Editing a nanobody against a Bacillus endospore appendage protein

The target was an endospore appendages core domain-containing protein from an unclassified Bacillus.

Target sequence: MREEKHKKSDCDCEKKPIKKPLSPPKPKPTSPTTSPVRDCCPPCDEIEIICTKLCGNLFLDQDVHYLEIWKKELNVKTIVTVSVFNSATSTTFLRVTVYRFGQSSIVFKVPRGNTLSATVEGVTTISVAREEDGVTEGTFCLEICFPFSDKTFFFN

Starting nanobody, numbered sequentially along the chain: QVQLVESGGGLVQAGGSLRLSCAASGSLSGIVEMGWYRQAPGKQRELVAVIMKYGITDYADSVEGRSTISSDNAKNTVYLQLSSLKPEDTAVYYCNALKLGRRNGREARGYWGQGTQVTVSS

In silico complex, binder last:
Amino acid sequence: MREEKHKKSDCDCEKKPIKKPLSPPKPKPTSPTTSPVRDCCPPCDEIEIICTKLCGNLFLDQDVHYLEIWKKELNVKTIVTVSVFNSATSTTFLRVTVYRFGQSSIVFKVPRGNTLSATVEGVTTISVAREEDGVTEGTFCLEICFPFSDKTFFFN
Amino acid sequence: QVQLVESGGGLVQAGGSLRLSCAASGSLSGIVEMGWYRQAPGKQRELVAVIMKYGITDYADSVEGRSTISSDNAKNTVYLQLSSLKPEDTAVYYCNALKLGRRNGREARGYWGQGTQVTVSS
Repeated sequence: MREEKHKKSDCDCEKKPIKKPLSPPKPKPTSPTTSPVRDCCPPCDEIEIICTKLCGNLFLDQDVHYLEIWKKELNVKTIVTVSVFNSATSTTFLRVTVYRFGQSSIVFKVPRGNTLSATVEGVTTISVAREEDGVTEGTFCLEICFPFSDKTFFFN
Repeated sequence: QVQLVESGGGLVQAGGSLRLSCAASGSLSGIVEMGWYRQAPGKQRELVAVIMKYGITDYADSVEGRSTISSDNAKNTVYLQLSSLKPEDTAVYYCNALKLGRRNGREARGYWGQGTQVTVSS
């Protein structure tokens, strides 16, 4: 179903499921002889954006040159903010590759002692590789955002 | 097991060009990156170029603008074209492949060829 077009009035579609109101709407007298249409749009399908954060450690040595630090297993598009810190004790750059569905990948190199970040749409896989021989260590943090709908019903 | 065989090295005059080839054989499933490194005498082995999944490439600053990495997947071969060669490019050039492990499909191990000598004379 196509997403409803949103008007720029004070009465716009809600994006949450219909819930019991926290308080009754304040009754307002409508103009007695004009159309008493409220400013609200018809109800729309509710979509929430859920964001979650996770962090981990990185250690790449002679045996492990490359890690896939995140892989999408969801069937929805995701937006990911990836932050990678490369420790000053590392011997070389960390190369971060952010793979996307239907688009070219994003590649950036994190120098020793520094953190670099990117926010990327449509992410499918994030990998980290050391650029040269040696040992690299550091940390990563991800914020993963995706749409969520609670329209799953018990009997479907 | 992955085997990598480099070819195309040799002696070349400064300003010239070379095309290096790396033929891969063995168990090739799970390779996520291939690349070229080089090592001059007394120096640490350094990256020259890498080709990643979906044909994405990256280059060391020292060769950017005068090198091209490419692949022929039907021949399981990766190429490095070097042009405008300088004496500083003299080194042994190694092919590298990163292959995901069978037990842990999130880590990759590096495989190396024996290397091919490139010598650039002035």

Every structure and binding effect described here was computed, and none was measured.

1. The edit D58->S replaced a CDR2 aspartate that formed a salt bridge with target K109 but lay near target E131. Predicted binding improved, and this variant became the parent, the base for further edits. Serine only grazed target R95 and K109, while binder L47 gained a backbone hydrogen bond to target E132. Relief from repulsion by E131 may have outweighed the lost bridge.

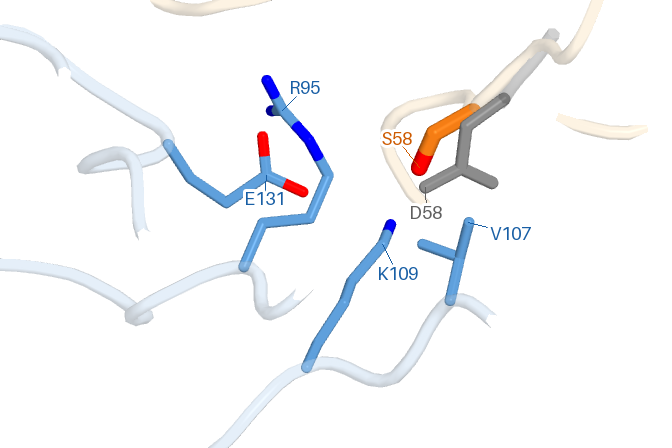
D58->S beside target R95, V107, K109 and E131, with the old side chain gray, the new one orange and target residues blue. Dashes in these pictures mark polar contacts in a single prediction; some don't hold up in repeat predictions, and the text doesn't count them.

2. G55->D changed a CDR2 glycine that had no lasting contact with the target. The variant ranked lower in the prediction and was dropped. Aspartate found no partner either, so contacts did not explain the result; the loop may have needed glycine's backbone freedom.

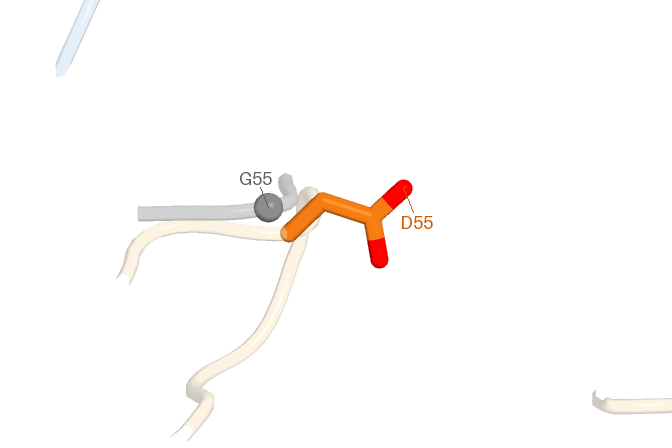
G55->D, with no target residue near enough to draw.

3. Y59->M/R106->K/E107->D/R109->Y spanned CDR2 and CDR3. Binder Y59 and R106 had made backbone hydrogen bonds to target K109 and E68, respectively, binder E107 had rested against target V64 and L67, and binder R109 had paired with target D63. Computed binding fell sharply, and the parent stayed. No reliable binding arrangement emerged, and no single edit could be blamed.

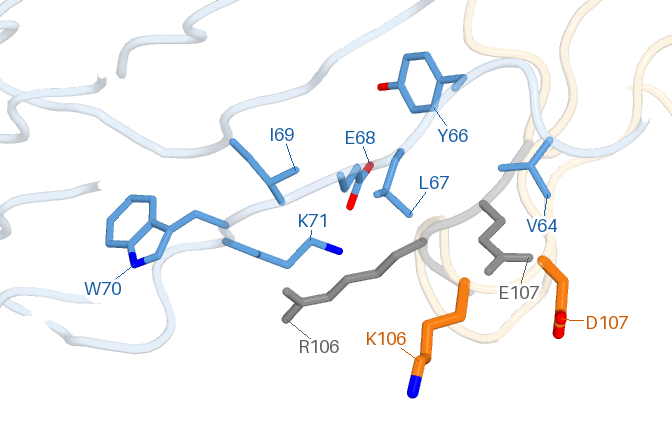
R106->K/E107->D laid onto the parent's pose, near target V64, L67 and E68.

4. K53->R/L98->V altered a CDR2 lysine lying against target Y99 and a CDR3 leucine touching target H65 and Y66. The pair was predicted to destabilize the complex greatly and was discarded. The nanobody's placement became uncertain. The shorter valine might have left a gap beside the two rings, but it was not tested alone.

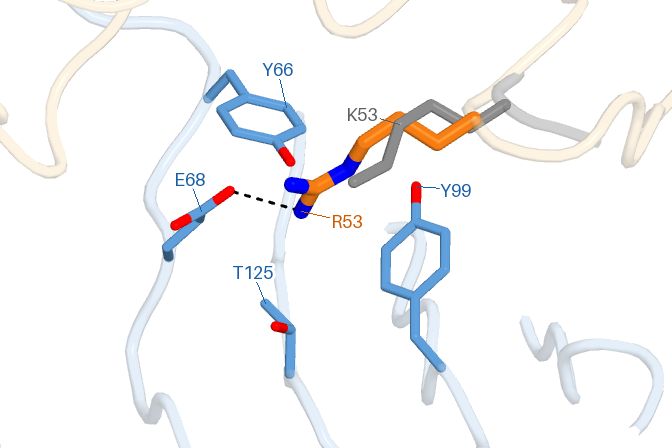
K53->R with target Y66, E68, Y99 and T125.

5. S58->G/L100->I removed the serine that brushed target R95 and K109 and reshaped the CDR3 side chain resting on target Y66. The variant came out far behind in the prediction and was set aside. It could not be placed with confidence, leaving a looser backbone or poorly fitting isoleucine as guesses.

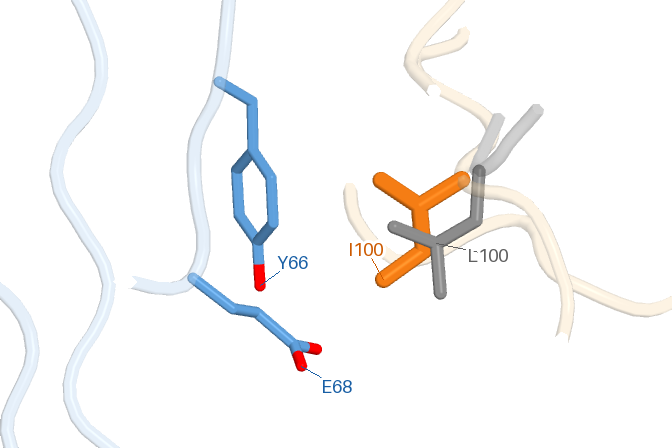
L100->I overlaid on the parent's pose, with target Y66 and E68.

6. I56->V trimmed a CDR2 side chain that touched target S105. Predicted binding was essentially unchanged, and the parent was retained. Valine still reached S105, suggesting that isoleucine's extra carbon added little.

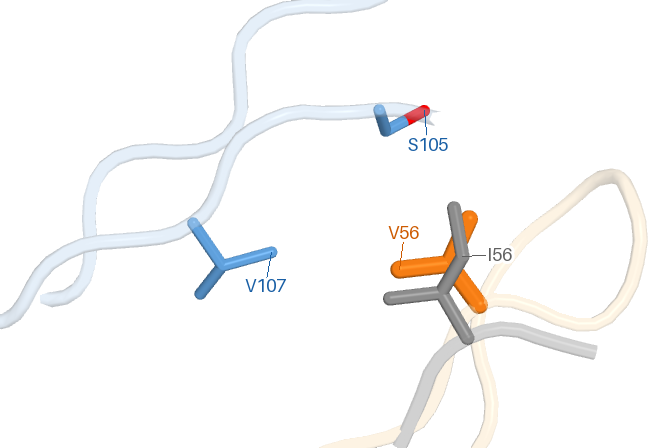
I56->V next to target S105 and V107.

7. L100->R put a positive charge in place of the leucine against target Y66. Computed binding went down, so the parent stayed. Arginine formed a salt bridge with target E68, but its position lost the Y66 contact, and binder Y37 and L47 lost hydrogen bonds to target E131 and E132. In this setting, the bridge apparently did not repay those losses.

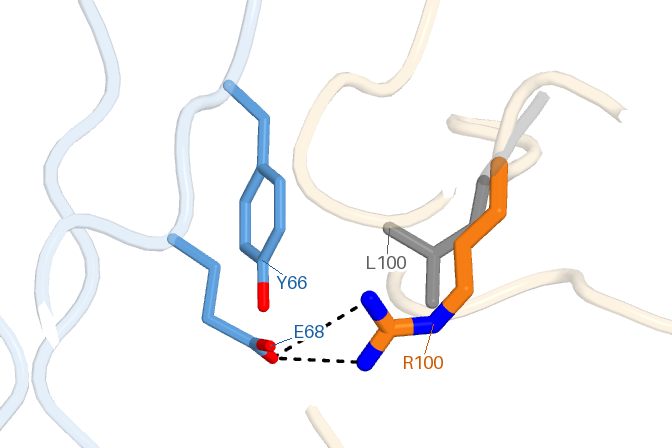
L100->R with target Y66 and E68.

8. E33->L/R106->Y replaced a CDR1 glutamate, which touched target Y66 and paired with target R95, and the CDR3 arginine lying along target E68. Predicted binding was greatly reduced, and neither edit was kept. No dependable complex was modelled. Leucine cannot form the bridge to R95, though losing the arginine may also have mattered.

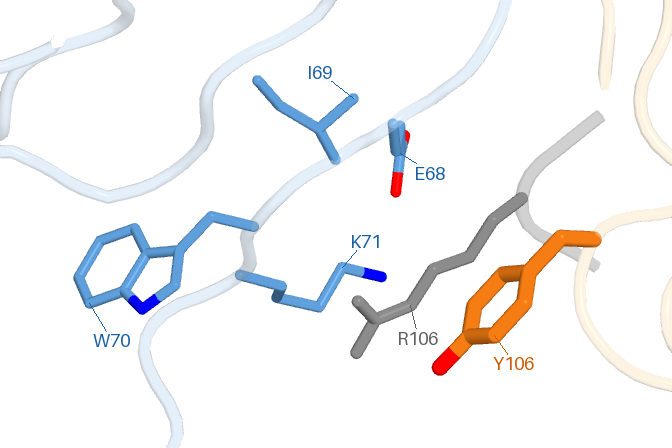
R106->Y laid onto the parent's pose, with target E68, I69, W70 and K71.

9. K53->V/E107->M made two charged binder residues hydrophobic. The lysine had contacted target Y99, and the glutamate target V64 and L67. The prediction ranked this variant far lower, and it was dropped. Without a trustworthy placement, there were no new contacts to explain why.

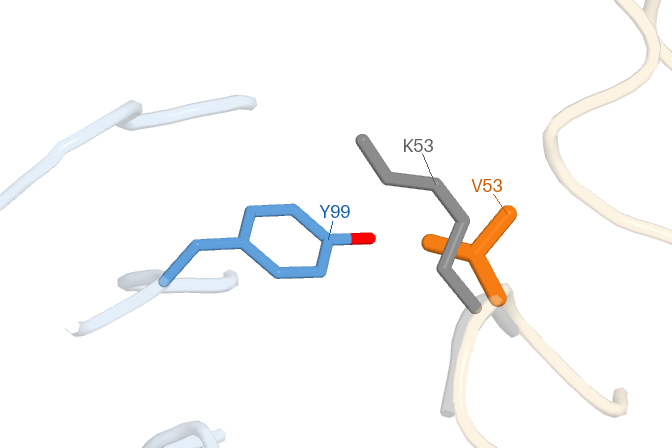
K53->V overlaid on the parent's pose, beside target Y99.

10. G110->Q added a side chain where CDR3 only skimmed target H65. The edit was predicted to destabilize the complex and was left out. Glutamine nevertheless lay against H65 and hydrogen-bonded to it. Those contacts did not account for the decline, which may have reflected strain in the loop.

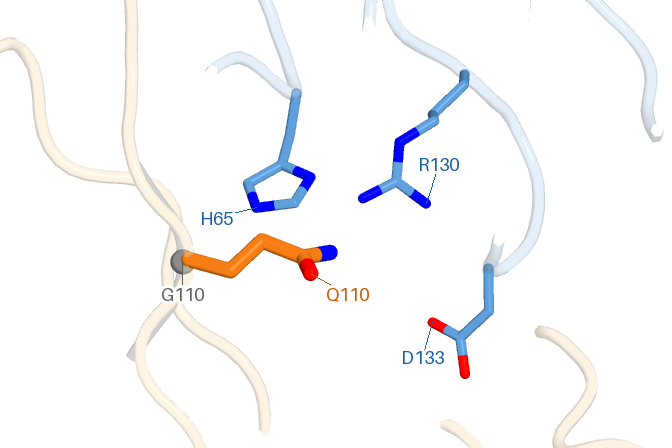
G110->Q with target H65, R130 and D133.

11. V32->I/K53->F/Y54->M/E107->V involved all three CDRs. Binder V32 had touched target Y66, binder K53 and Y54 target Y99, and binder E107 target V64 and L67. Computed binding dropped steeply, leaving the parent in place. The binding geometry was unresolved, and the edits' effects could not be separated.

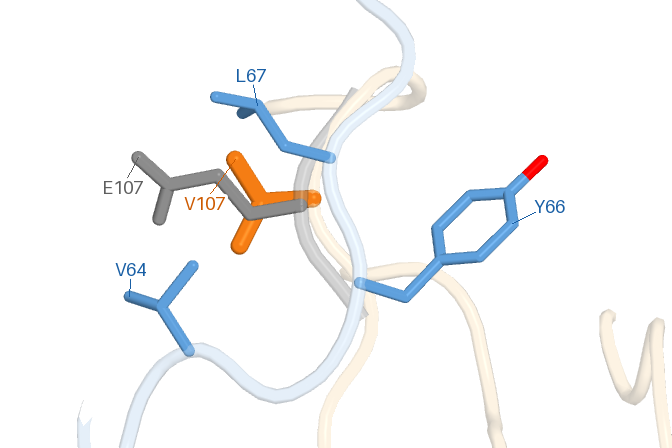
E107->V with target V64, Y66 and L67.

12. K53->R/I56->V/L100->R/G101->N changed the residues touching target Y99, S105 and Y66, respectively, plus a CDR3 glycine with no stable contact. The combination came out ahead in the prediction and became the parent. Both arginines formed salt bridges with target E68, the Y99 and S105 contacts survived, and the asparagine found no partner. Binder Y37 also gained a hydrogen bond to target H65. Since L100->R alone had ranked lower, its value seemed to depend on its companions, perhaps through two arginines sharing one carboxylate.

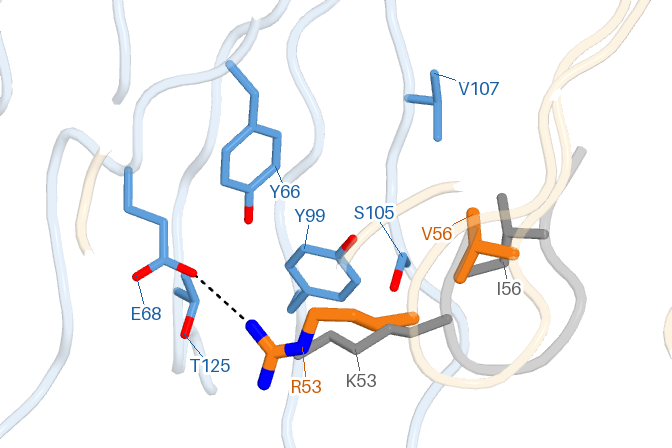
K53->R/I56->V near target E68, Y99, S105 and V107.

13. G55->N/S58->D/N101->G/R102->P altered three loop residues without persistent contacts, and the serine that grazed target R95, V107 and K109. Predicted binding was reduced by a wide margin, and the variant was discarded. The aspartate again paired with target K109 and sat near target E131, while binder R109 regained its bridge to target D63. Renewed repulsion would fit the first variant's result, although changes in loop shape could have contributed.

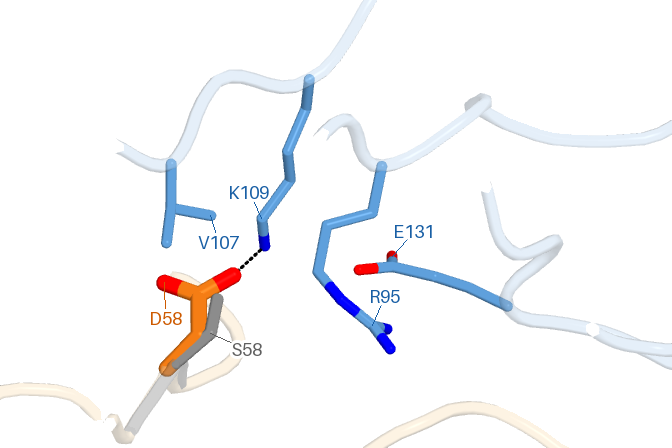
S58->D with target R95, V107, K109 and E131.

14. R103->D/G105->P changed two CDR3 residues that made no regular contact with the target. Computed binding went up, and both edits entered the parent. Neither new residue engaged the target, but binder R109 recovered its salt bridge with target D63. Proline may have stiffened the loop, or aspartate may have eased repulsion among its arginines; neither was tested alone.

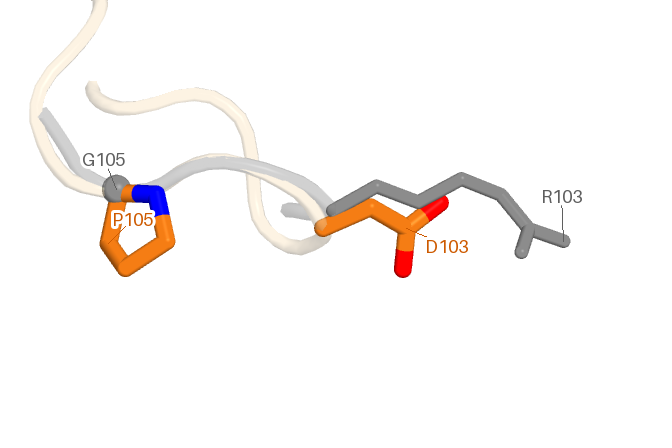
R103->D/G105->P, with no target residue close enough to show.

15. Y54->R/L98->K/R100->S/R109->Y replaced the tyrosine on target Y99, the leucine on target H65 and Y66, and the arginines paired with target E68 and D63. The variant fell far behind in the prediction and was not adopted. Binder R54 kept the Y99 contact and bonded to the backbone of the target's own R100, while binder Y109 touched target D63 and V64. However, both salt bridges vanished, binder K98 approached positive target R95, and binder E33, R45 and L47 lost contacts with target Y66, D133 and E131, respectively. Poorer charge matching probably contributed.

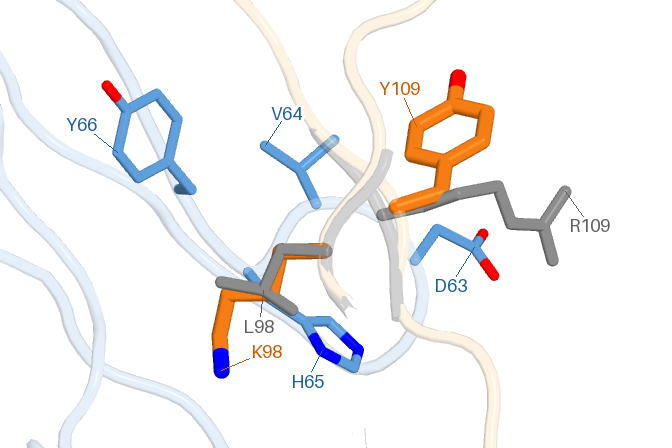
L98->K/R109->Y with target D63, V64, H65 and Y66.

16. R106->Y/E107->Q changed the arginine that lay against target E68, bonded backbone to backbone, and the glutamate touching target V64. Predicted binding was reduced, and the parent stayed. Those contacts persisted, but binder R100 now sat near target K71, a possible source of repulsion.

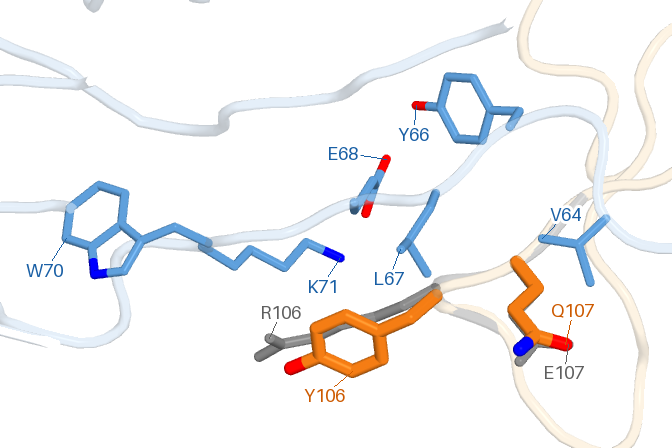
R106->Y/E107->Q near target V64, E68, W70 and K71.

17. R106->F changed only that arginine beside target E68. The edit was predicted to destabilize the complex strongly and was rejected. Phenylalanine preserved the packing and backbone bond, and binder Q44 gained a hydrogen bond to the backbone of target D133, so contacts offered no explanation. Arginine's charge may have helped near E68 even without a salt bridge.

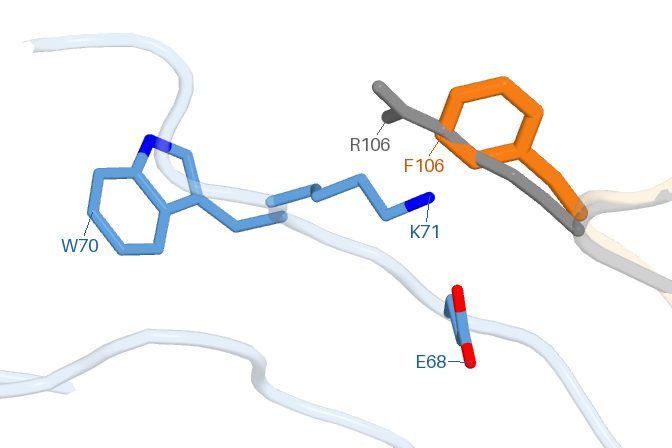
R106->F with target E68, W70 and K71.

The best design overall was variant 14, carrying K53->R/I56->V/D58->S/L100->R/G101->N/R103->D/G105->P. It ranked far higher than the start in predicted binding, and its interface was modelled with confidence.

Final sequence: QVQLVESGGGLVQAGGSLRLSCAASGSLSGIVEMGWYRQAPGKQRELVAVIMRYGVTSYADSVEGRSTISSDNAKNTVYLQLSSLKPEDTAVYYCNALKRNRDNPREARGYWGQGTQVTVSS

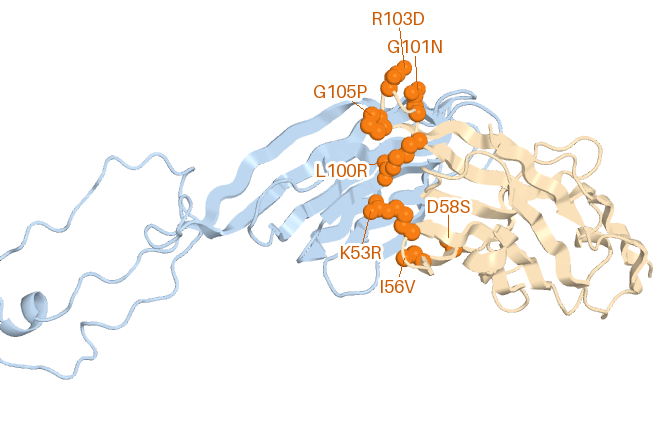
The final complex, with the target pale blue, the binder pale orange and side chains that differ from the start as orange spheres.

The predictions favored a binder whose CDR3 ran along the target strand, with binder R106 and A108 bonding to the backbone of target H65, Y66 and E68. Around this, they favored covering the target's rings: binder V32 and L98 on Y66, binder L98 and W112 on H65, and binder R53 and Y54 on Y99. Either valine or isoleucine served at binder position 56.

They also favored locally matched charges: binder R53 and R100 together at target E68, binder E33 at target R95, binder R109 at target D63, and framework R45 at target D133. Small, neutral serine was preferred to aspartate at binder position 58, near target E131. Other binder changes the predictions disfavored were an aromatic residue at 106, aspartate in place of G55 and glutamine in place of G110. Every variant altering binder L98 or E107 also ranked lower, though neither position was edited alone.